Engineer: The target is the DNA-binding transcriptional regulator YhcF, a GntR-family protein from the Terrabacteria group, and the binder is a nanobody. Both chains are numbered sequentially from their first residue as shown.
Target sequence: MLDLDGDLPIYQQIRDQVVAAIATGELAAGDALPSTRQLGADLAINFHTVSKAYDLLRSEGLIRINRKSGAVVRRDPNSGPVEAGIVDGWRIRLRALLAEAVAHGMSEADIRSHVESESRELRTTERAPR
Starting binder, the first parent sequence: QVQLQESGGGLVQAGGSLRLSCKASGIISSIAFTTWYRQAPGKERELVALISSDGNTSTVDSVKGRFTISRDNVQNTVYLEMNNLKPEDTAVYYCNALILKGGEQYWGQGTQVTVSS

This is the structural model for those sequences.
């Protein structure tokens, strides 16, 4: 078994990549993700590591996991209003990020500028073709 | 439809350095991970390092501290900086791009790295 040592655990990287793909429209509600075994084989990692990433995504409401159909994207930016409870959880994580930025000395203006820039890059104007 | 082209391989003495390049073209915005693999004669292909589209990286223990993966988003090129090379690093190095939707993978043709003792 390969033991990958990086700055960010691989299960977190997988989770983040799925989230980014949904945000940009590369993955849409109803799209299937690779099975944990397939993605584990593709990345040459233990499939339990992929399972950990998918469990995070499921707990965050972004995918659903079915024993027969596997992992499927549950919602995307075009799936309607944010579901109840999601904003509260998101705000907790946002506060942690803001605290980190302030602790490192970022000004309010810098924080706002970066948020505007990053949000613009994630803005979905349309889905990936087909 | 992603095309990958590796370059930068060659012959180097132990202790030397090389930088491999993996230039991507086509529909590259969908790439979730770019990974360097290597395959020594008679051995199975093994993962060496990977970089996510967000820029986060992972490297295997055997090359940690010696190899660094990085990306230039302007040139759409992923690099593998290899330092303090050892004969054990001799292999064909392959670049791989993985797309999450459908689990599609694209491979380069490989570049030979030979480290003489």
């Amino acid at each position: 078994m390969l033991d990958l040592d990086g700055d960010l655990p691989i299960y977190q990287q997988i989770r983040d990549q799925v989230v980014a793909a949904i945000a940009t429209g590369e993955l849409a509600a109803g799209d299937a993700l690779p099975s944990t075994r397939q993605l584990g084989a593709d990345l040459a990692i233990n499939f339990h590591t992929v399972s950990k990433a998918y469990d995070l995504l499921r707990s965050e409401g972004l995918i659903r996991i079915n024993r027969k159909s596997g992992a499927v994207v549950r919602r995307d930016p075009n799936s309607g209003p944010v579901e109840a409870g999601i904003v509260d959880g998101w705000r907790i994580r946002l506060r942690a990020l803001l605290a980190e930025a302030v602790a490192h000395g970022m000004s309010e203006a810098d924080i706002r500028s970066h948020v505007e820039s990053e949000s613009r890059e994630l803005r979905t104007t349309e889905r990936a073709p087909r | 439809q992603v095309q990958l082209q590796e370059s930068g391989g060659g012959l180097v003495q132990a202790g030397g350095s090389l930088r491999l390049s993996c230039k991507a073209s086509g529909i590259i915005s969908s790439i979730a991970f770019t990974t360097w693999y290597r395959q020594a004669p008679g051995k199975e292909r093994e993962l060496v390092a990977l970089i996510s589209s967000d820029g986060n990286t992972s490297t295997v223990d055997s090359v940690k501290g010696r190899f660094t993966i990085s990306r230039d988003n302007v040139q759409n090129t992923v690099y593998l900086e290899m330092n303090n090379l050892k004969p054990e690093d001799t292999a064909v190095y392959y670049c791989n791009a993985l797309i999450l939707k459908g689990g599609e993978q694209y491979w380069g043709q490989g570049t030979q790295v030979t480290v003489s003792s």

Analyst: The structures and outcomes here are all computed: each effect is read from a structure prediction model's view of the interface, and no experiment has confirmed any of them.

Engineer: Take the first mutant, leucine 50 to isoleucine, in the binder's second binding loop (CDR2). Leu50 rests against the target's Ile10. Would this edit help or hurt the interaction with the target?

Analyst: Neither, really; the prediction puts it about level with the parent sequence, which stays as it is. Ile50 makes only light contact with the target's Leu4 and Leu43. The likely reason is that one greasy side chain replaces another of the same size, so little changes in character.

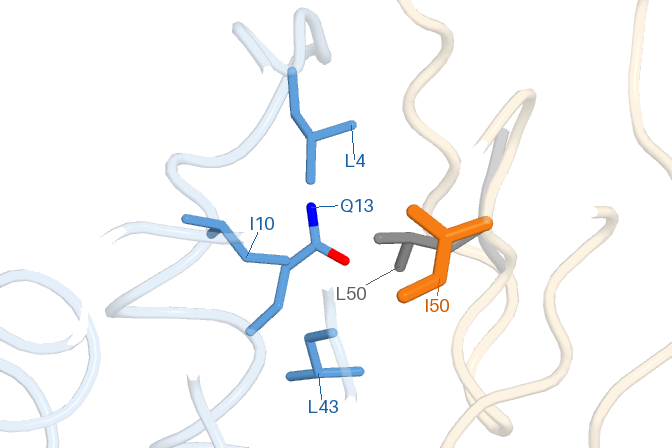
Leucine 50 to isoleucine in close-up, with the old side chain in gray, the new one in orange and the target's Leu4, Ile10, Gln13 and Leu43 in blue. Here and below, any dashes link polar atoms that lie close in one sampled model; the text goes by what most predictions agree on, which may be fewer bonds.

Engineer: The next mutant has two edits: serine 58 to alanine in CDR2, and leucine 100 to proline in the third binding loop, CDR3. Ser58 hydrogen-bonds to the target's Gln13, and Leu100 sits against its Gln17 and Val18. Were the binder to carry both, how would it fare relative to the parent sequence?

Analyst: Likely worse, by the prediction, so the parent sequence is kept. The model does not settle on a placement for this mutant, so there are no new contacts to read. One plausible factor is that alanine's side chain cannot hydrogen-bond to Gln13 as serine's does, but the edits come together and the loss can't be divided between them.

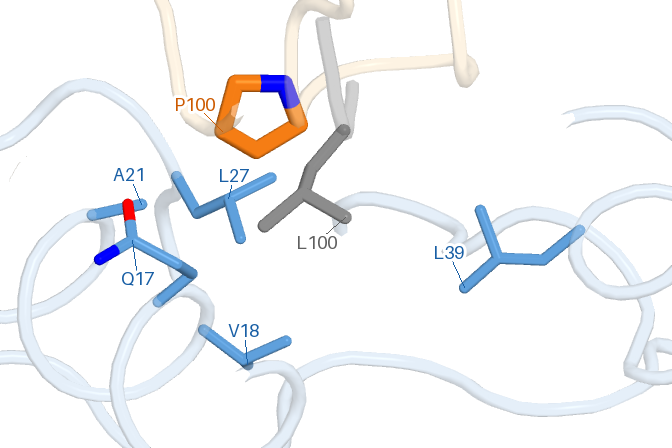
Leucine 100 to proline in close-up, with the target's Gln17, Val18, Ala21, Leu27 and Leu39 drawn.

Engineer: Now serine 53 to glycine, again in CDR2. Ser53 hydrogen-bonds to the target's Gln17. True or false: this edit would cost the binder some of its binding to the target?

Analyst: False; it is predicted to gain binding, and by a large margin. This mutant becomes the new parent sequence, carrying Gly53. The glycine has no side chain to offer, yet its backbone hydrogen-bonds to the same Gln17. That suggests the serine side chain is not needed here, though the contacts alone don't explain so large a gain.

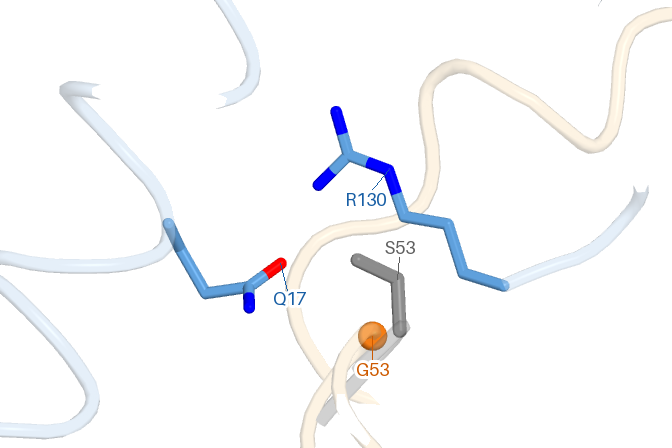
Serine 53 to glycine in close-up, with the target's Gln17 and Arg130 drawn.

Engineer: On that new parent, consider serine 30 to arginine, in the first binding loop, CDR1. Ser30 hydrogen-bonds to the target's Glu26. Would you expect the edit to loosen this binder's hold on the target?

Analyst: No, the predicted hold is essentially unchanged, and the parent sequence stays. Arg30 lies against Glu26 and forms a salt bridge with it, while a backbone-to-backbone hydrogen bond between the binder's Thr59 and the target's Asp5 disappears. Opposite charges do attract, but pulling them out of water has a cost, which may be why the salt bridge brings no net gain.

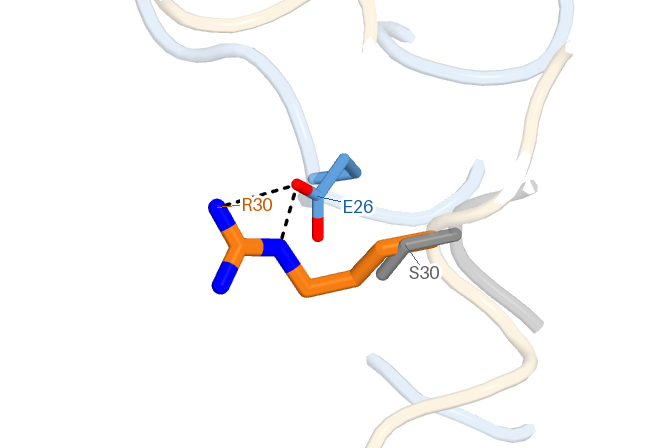
Serine 30 to arginine in close-up, with the target's Glu26 drawn.

Engineer: Back to CDR3, with leucine 100 to tyrosine as the only edit. Leu100 still sits against the target's Gln17 and Val18. Does the tyrosine make the binder stick better?

Analyst: No, it is predicted to make binding far worse, so Leu100 remains in the parent sequence. The model finds no settled placement for this mutant, so what Tyr100 would touch is unknown. Tyrosine is bulkier than leucine and carries a polar hydroxyl, so it may simply not fit the space that leucine fills.

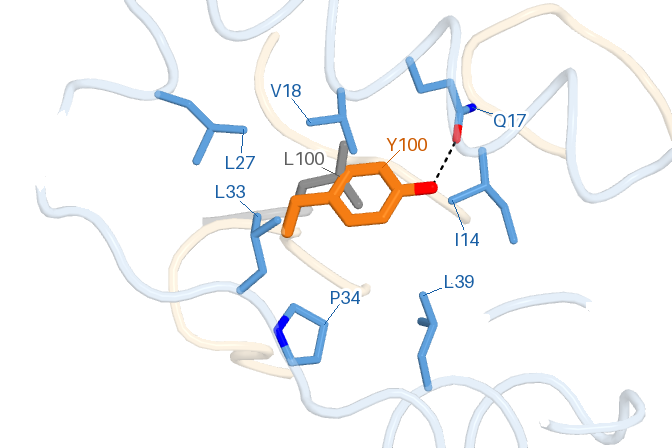
Leucine 100 to tyrosine in close-up, with the target's Ile14, Gln17, Val18, Leu27, Leu33, Pro34 and Leu39 drawn.

Engineer: The next edit is isoleucine 31 to tryptophan, in CDR1. Ile31 has no steady contact with the target. If the edit were made, would binding suffer?

Analyst: Yes, binding would be expected to suffer, and the parent sequence is retained. Trp31 only grazes the target's Gln17, and the binder's Leu47, a framework residue, loses its contact with the target's Leu2. Perhaps the large ring crowds its surroundings without earning a firm contact of its own.

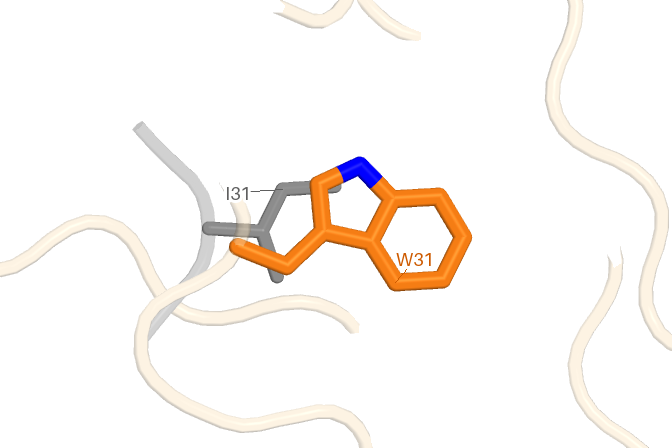
Isoleucine 31 to tryptophan in close-up, with no target residue near enough to be drawn.

Engineer: Next is serine 52 to aspartate in CDR2. Ser52 lies against the target's Gln17. Would this edit help or hurt?

Analyst: Help, according to the prediction. The gain is plain, and the mutant becomes the new parent sequence, with Asp52 alongside Gly53. Asp52 lies against the same Gln17, and the hydrogen bond from the binder's Ser30 to the target's Glu26 is no longer seen. A more polar side chain may suit the polar glutamine, but the listed contacts barely change and don't really account for the improvement.

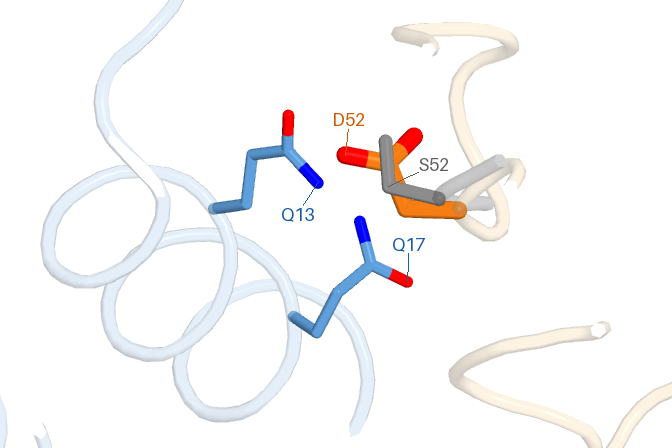
Serine 52 to aspartate in close-up, with the target's Gln13 and Gln17 drawn.

Engineer: Now threonine 59 to glycine, at the end of CDR2. Thr59 shares a backbone-to-backbone hydrogen bond with the target's Asp5. Were the binder to carry this edit, how would it fare against the parent sequence?

Analyst: Likely on par, so the parent sequence does not change. Gly59 keeps only a slight contact with Asp5, and the hydrogen bond is no longer reported. Since threonine was bonding through its backbone, its side chain is probably doing little for the interface.

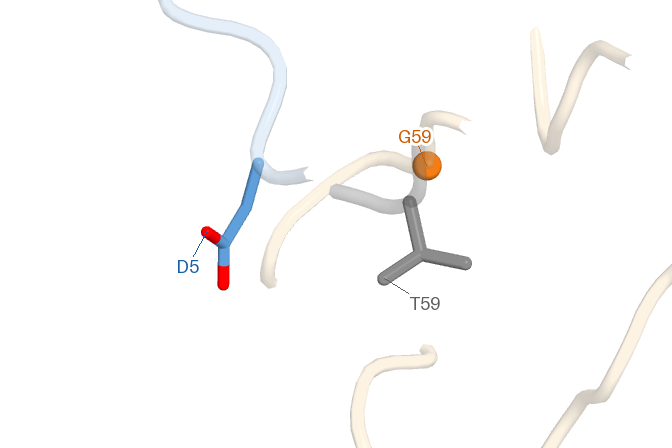
Threonine 59 to glycine in close-up, with the target's Asp5 drawn.

Engineer: Position 30 again, this time serine 30 to proline. In the current parent, Ser30 has only a light contact with the target's Glu26. True or false: the edit would cost the binder some of its binding?

Analyst: True; some binding is predicted to be lost, and serine stays in the parent sequence. Pro30 does rest against the target's Glu26 and Arg127, and the binder's Thr57 gains a hydrogen bond to Asp7. Against that, Ser29 loses its hydrogen bond to Glu26, Leu50 its contact with Ile10, and Lys101 its close packing with Asp31. Proline is rigid, so it may be disturbing the neighboring loop residues.

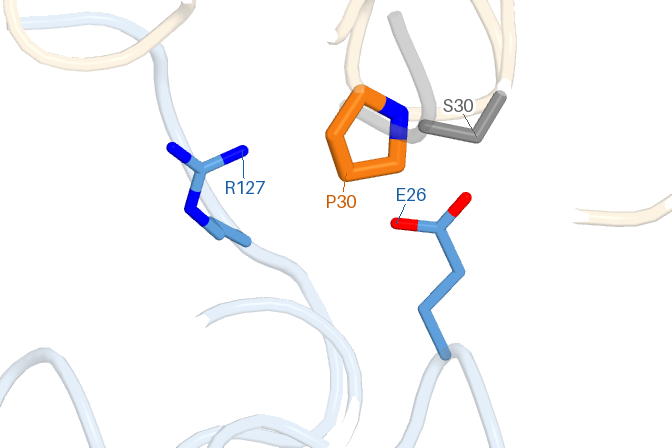
Serine 30 to proline in close-up, with the target's Glu26 and Arg127 drawn.

Engineer: This mutant pairs aspartate 52 to leucine in CDR2 with glycine 102 to tyrosine in CDR3. Asp52 lies against the target's Gln17, and Gly102 lightly touches its Ala32 and Gln38. Would you expect the pair to loosen the binder's hold?

Analyst: Yes, the modelled hold loosens a great deal, and the parent sequence is kept. Leu52 touches Gln13 and Gln17, while Tyr102 lies against Ala32 and forms a backbone-to-backbone hydrogen bond with it. Meanwhile the binder's Phe33 loses Gln13 and Gln17, and Leu50 loses Ile10. A greasy leucine is a poor partner for two polar glutamines, which may contribute, but nothing here separates its effect from the tyrosine's.

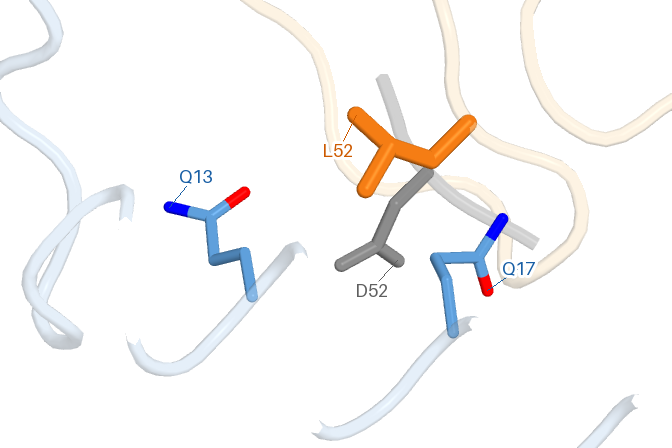
Aspartate 52 to leucine in close-up, with the target's Gln13 and Gln17 drawn.

Engineer: Another pair, both in CDR2: leucine 50 to phenylalanine and serine 58 to asparagine. Leu50 rests against the target's Ile10; Ser58 touches Leu4 and hydrogen-bonds to Gln13. Do these edits make the binder stick better?

Analyst: Yes, the prediction shows a plain improvement, and both edits enter the new parent sequence, joining Asp52 and Gly53. Phe50 now lies against the target's Leu2 and Leu43, and Asn58 reaches Ile10 while keeping the hydrogen bond to Gln13. Phe33 gives up its contact with Gln13. The larger greasy ring and the retained polar bond both look favorable, but the pair must share the credit.

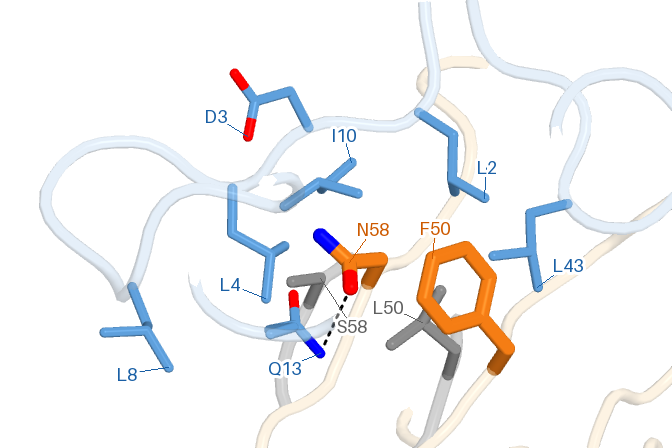
Serine 58 to asparagine and leucine 50 to phenylalanine in close-up, with the target's Leu2, Asp3, Leu4, Leu8, Ile10, Gln13 and Leu43 drawn.

Engineer: Serine 30 to arginine comes up again, now on this newer parent, where Ser30 only lightly touches the target's Glu26. If it were made, would binding suffer?

Analyst: No, binding is expected to hold steady, with no gain to justify changing the parent sequence. Arg30 again lies against Glu26 and forms a salt bridge, and the binder's overall placement shifts. As on the earlier parent, the attraction between the charges is probably offset by the cost of taking them out of water.

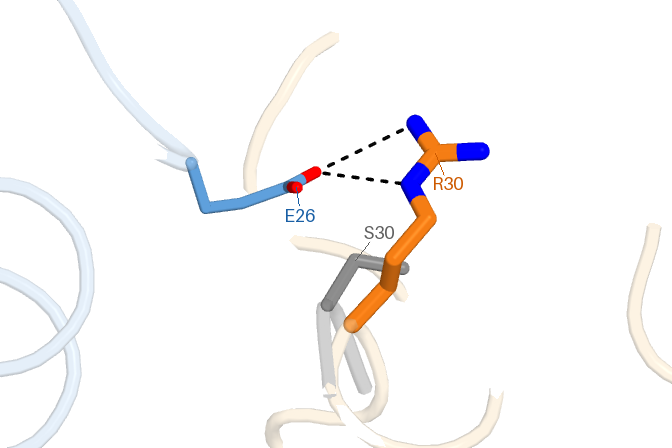
Serine 30 to arginine on the newer parent in close-up, with the target's Glu26 drawn.

Engineer: The next mutant combines phenylalanine 33 to arginine in CDR1 with threonine 59 to valine in CDR2. Phe33 sits against the target's Ile14, Gln17 and Leu43, and Thr59 lightly touches Leu2, Asp3 and Leu4. Would the pair help or hurt?

Analyst: Hurt, and badly, in the prediction; the parent sequence stands. The model cannot place this mutant with any certainty, so no new contacts can be given. A charged arginine is a poor replacement for an aromatic ring beside Ile14 and Leu43, which is a likely factor, though valine 59 was never tested apart from it.

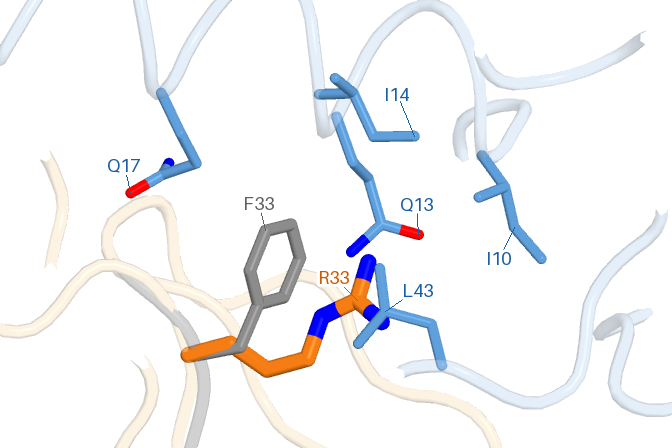
Phenylalanine 33 to arginine, with the variant laid onto the earlier design's pose and the target's Ile10, Gln13, Ile14, Gln17 and Leu43 drawn.

Engineer: Here phenylalanine 33 to methionine is paired with aspartate 52 to serine, which restores the starting residue at 52. Phe33 has the same three neighbors, and Asp52 now hydrogen-bonds to the target's Gln13 and lies against both Gln13 and Gln17. How would this mutant fare relative to the parent sequence?

Analyst: Likely far worse, so the parent sequence carries on unchanged. Again there is no settled placement to read contacts from. Methionine is greasy but lacks the aromatic ring, and serine lacks aspartate's charge; either change could matter, and the prediction doesn't say which dominates.

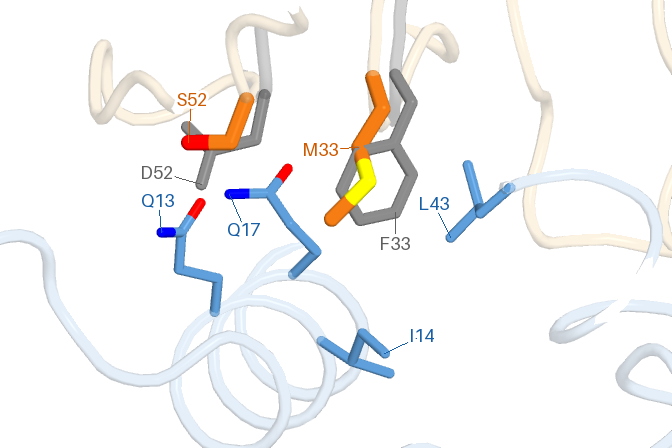
Phenylalanine 33 to methionine and aspartate 52 to serine in close-up, with the target's Gln13, Ile14, Gln17 and Leu43 drawn.

Engineer: A single edit next: threonine 57 to leucine, in CDR2. Thr57 only brushes the target's Leu4 and Gln13. True or false: this would cost the binder some of its binding?

Analyst: True; a large loss is predicted, and Thr57 stays in the parent sequence. The model offers no dependable placement for Leu57. The old residue's light contacts don't explain so heavy a penalty. Leucine is bulkier and greasier than threonine, so a poor fit in the loop is possible, but that is only a guess.

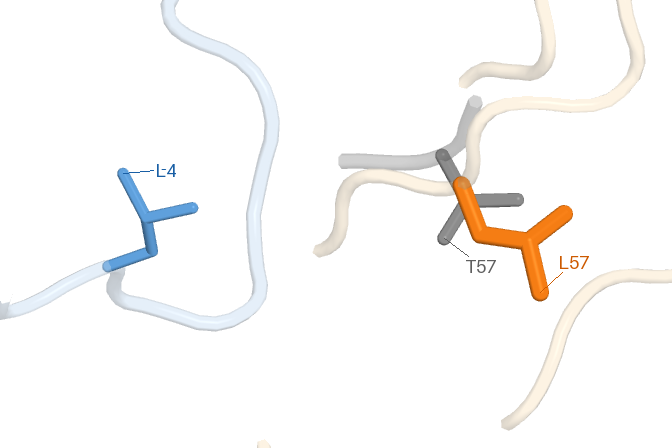
Threonine 57 to leucine in close-up, with the target's Leu4 drawn.

Engineer: Then serine 30 to lysine with phenylalanine 33 to serine, both in CDR1. Ser30 lightly touches the target's Glu26, and Phe33 sits against Ile14, Gln17 and Leu43. Would you expect this to loosen the hold?

Analyst: Yes, it is predicted to loosen severely, and the parent sequence is not replaced. The binder adopts a different pose, in which Lys30 has no steady contact and Ser33 hydrogen-bonds to the target's Asn46 and lies against His48. A small polar serine cannot fill the space of an aromatic ring, which may be why the original placement is lost, though lysine's share is unknown.

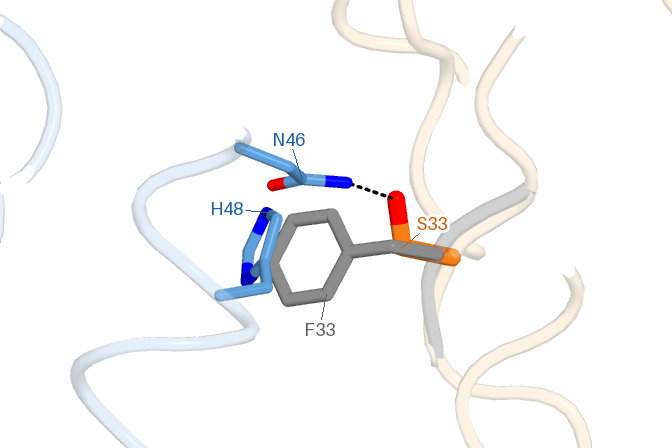
Phenylalanine 33 to serine, with the old binder laid onto the new pose and the target's Asn46 and His48 drawn.

Engineer: Which sequence is the overall best, then?

Analyst: It is the parent sequence that carries Phe50, Asp52, Gly53 and Asn58, and it is predicted to be far better than the starting binder.
Final binder: QVQLQESGGGLVQAGGSLRLSCKASGIISSIAFTTWYRQAPGKERELVAFIDGDGNTNTVDSVKGRFTISRDNVQNTVYLEMNNLKPEDTAVYYCNALILKGGEQYWGQGTQVTVSS

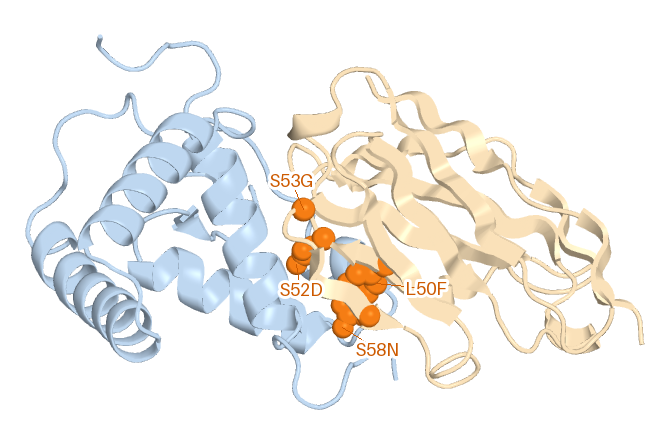
The whole final complex, with the target in pale blue, the binder in pale orange and the side chains that differ from the start as orange spheres.

Engineer: What does this target want from a binder?

Analyst: The predictions favor a greasy core with polar contacts around it. At position 33, they favor keeping phenylalanine against Ile14, Gln17 and Leu43: arginine, methionine and serine all go with large losses, though each came with a second edit. At 100, leucine suits Gln17 and Val18; tyrosine alone is heavily penalized, and proline also appears in a losing pair. Position 50 wants a greasy side chain: isoleucine matches leucine, and phenylalanine belongs to a winning pair.

Around Gln13 and Gln17, polar groups look best. Aspartate at 52 improves on serine by itself, glycine at 53 gives a large gain, and asparagine at 58 keeps the bond to Gln13, although its own benefit is not isolated. Position 57 is best left as threonine, since leucine is costly there.

At the edge, position 30 accepts arginine without gaining from it, while proline hurts. Tryptophan at 31 is also worth avoiding. Glycine is tolerated at 59.

Some modelled contacts were never tested by an edit but look worth preserving: the salt bridges from Lys101 to Asp31 and Lys64 to Asp5, the hydrogen bonds from Tyr37 and Gln105 to Asp42, and the greasy contacts of Leu47 and Leu98.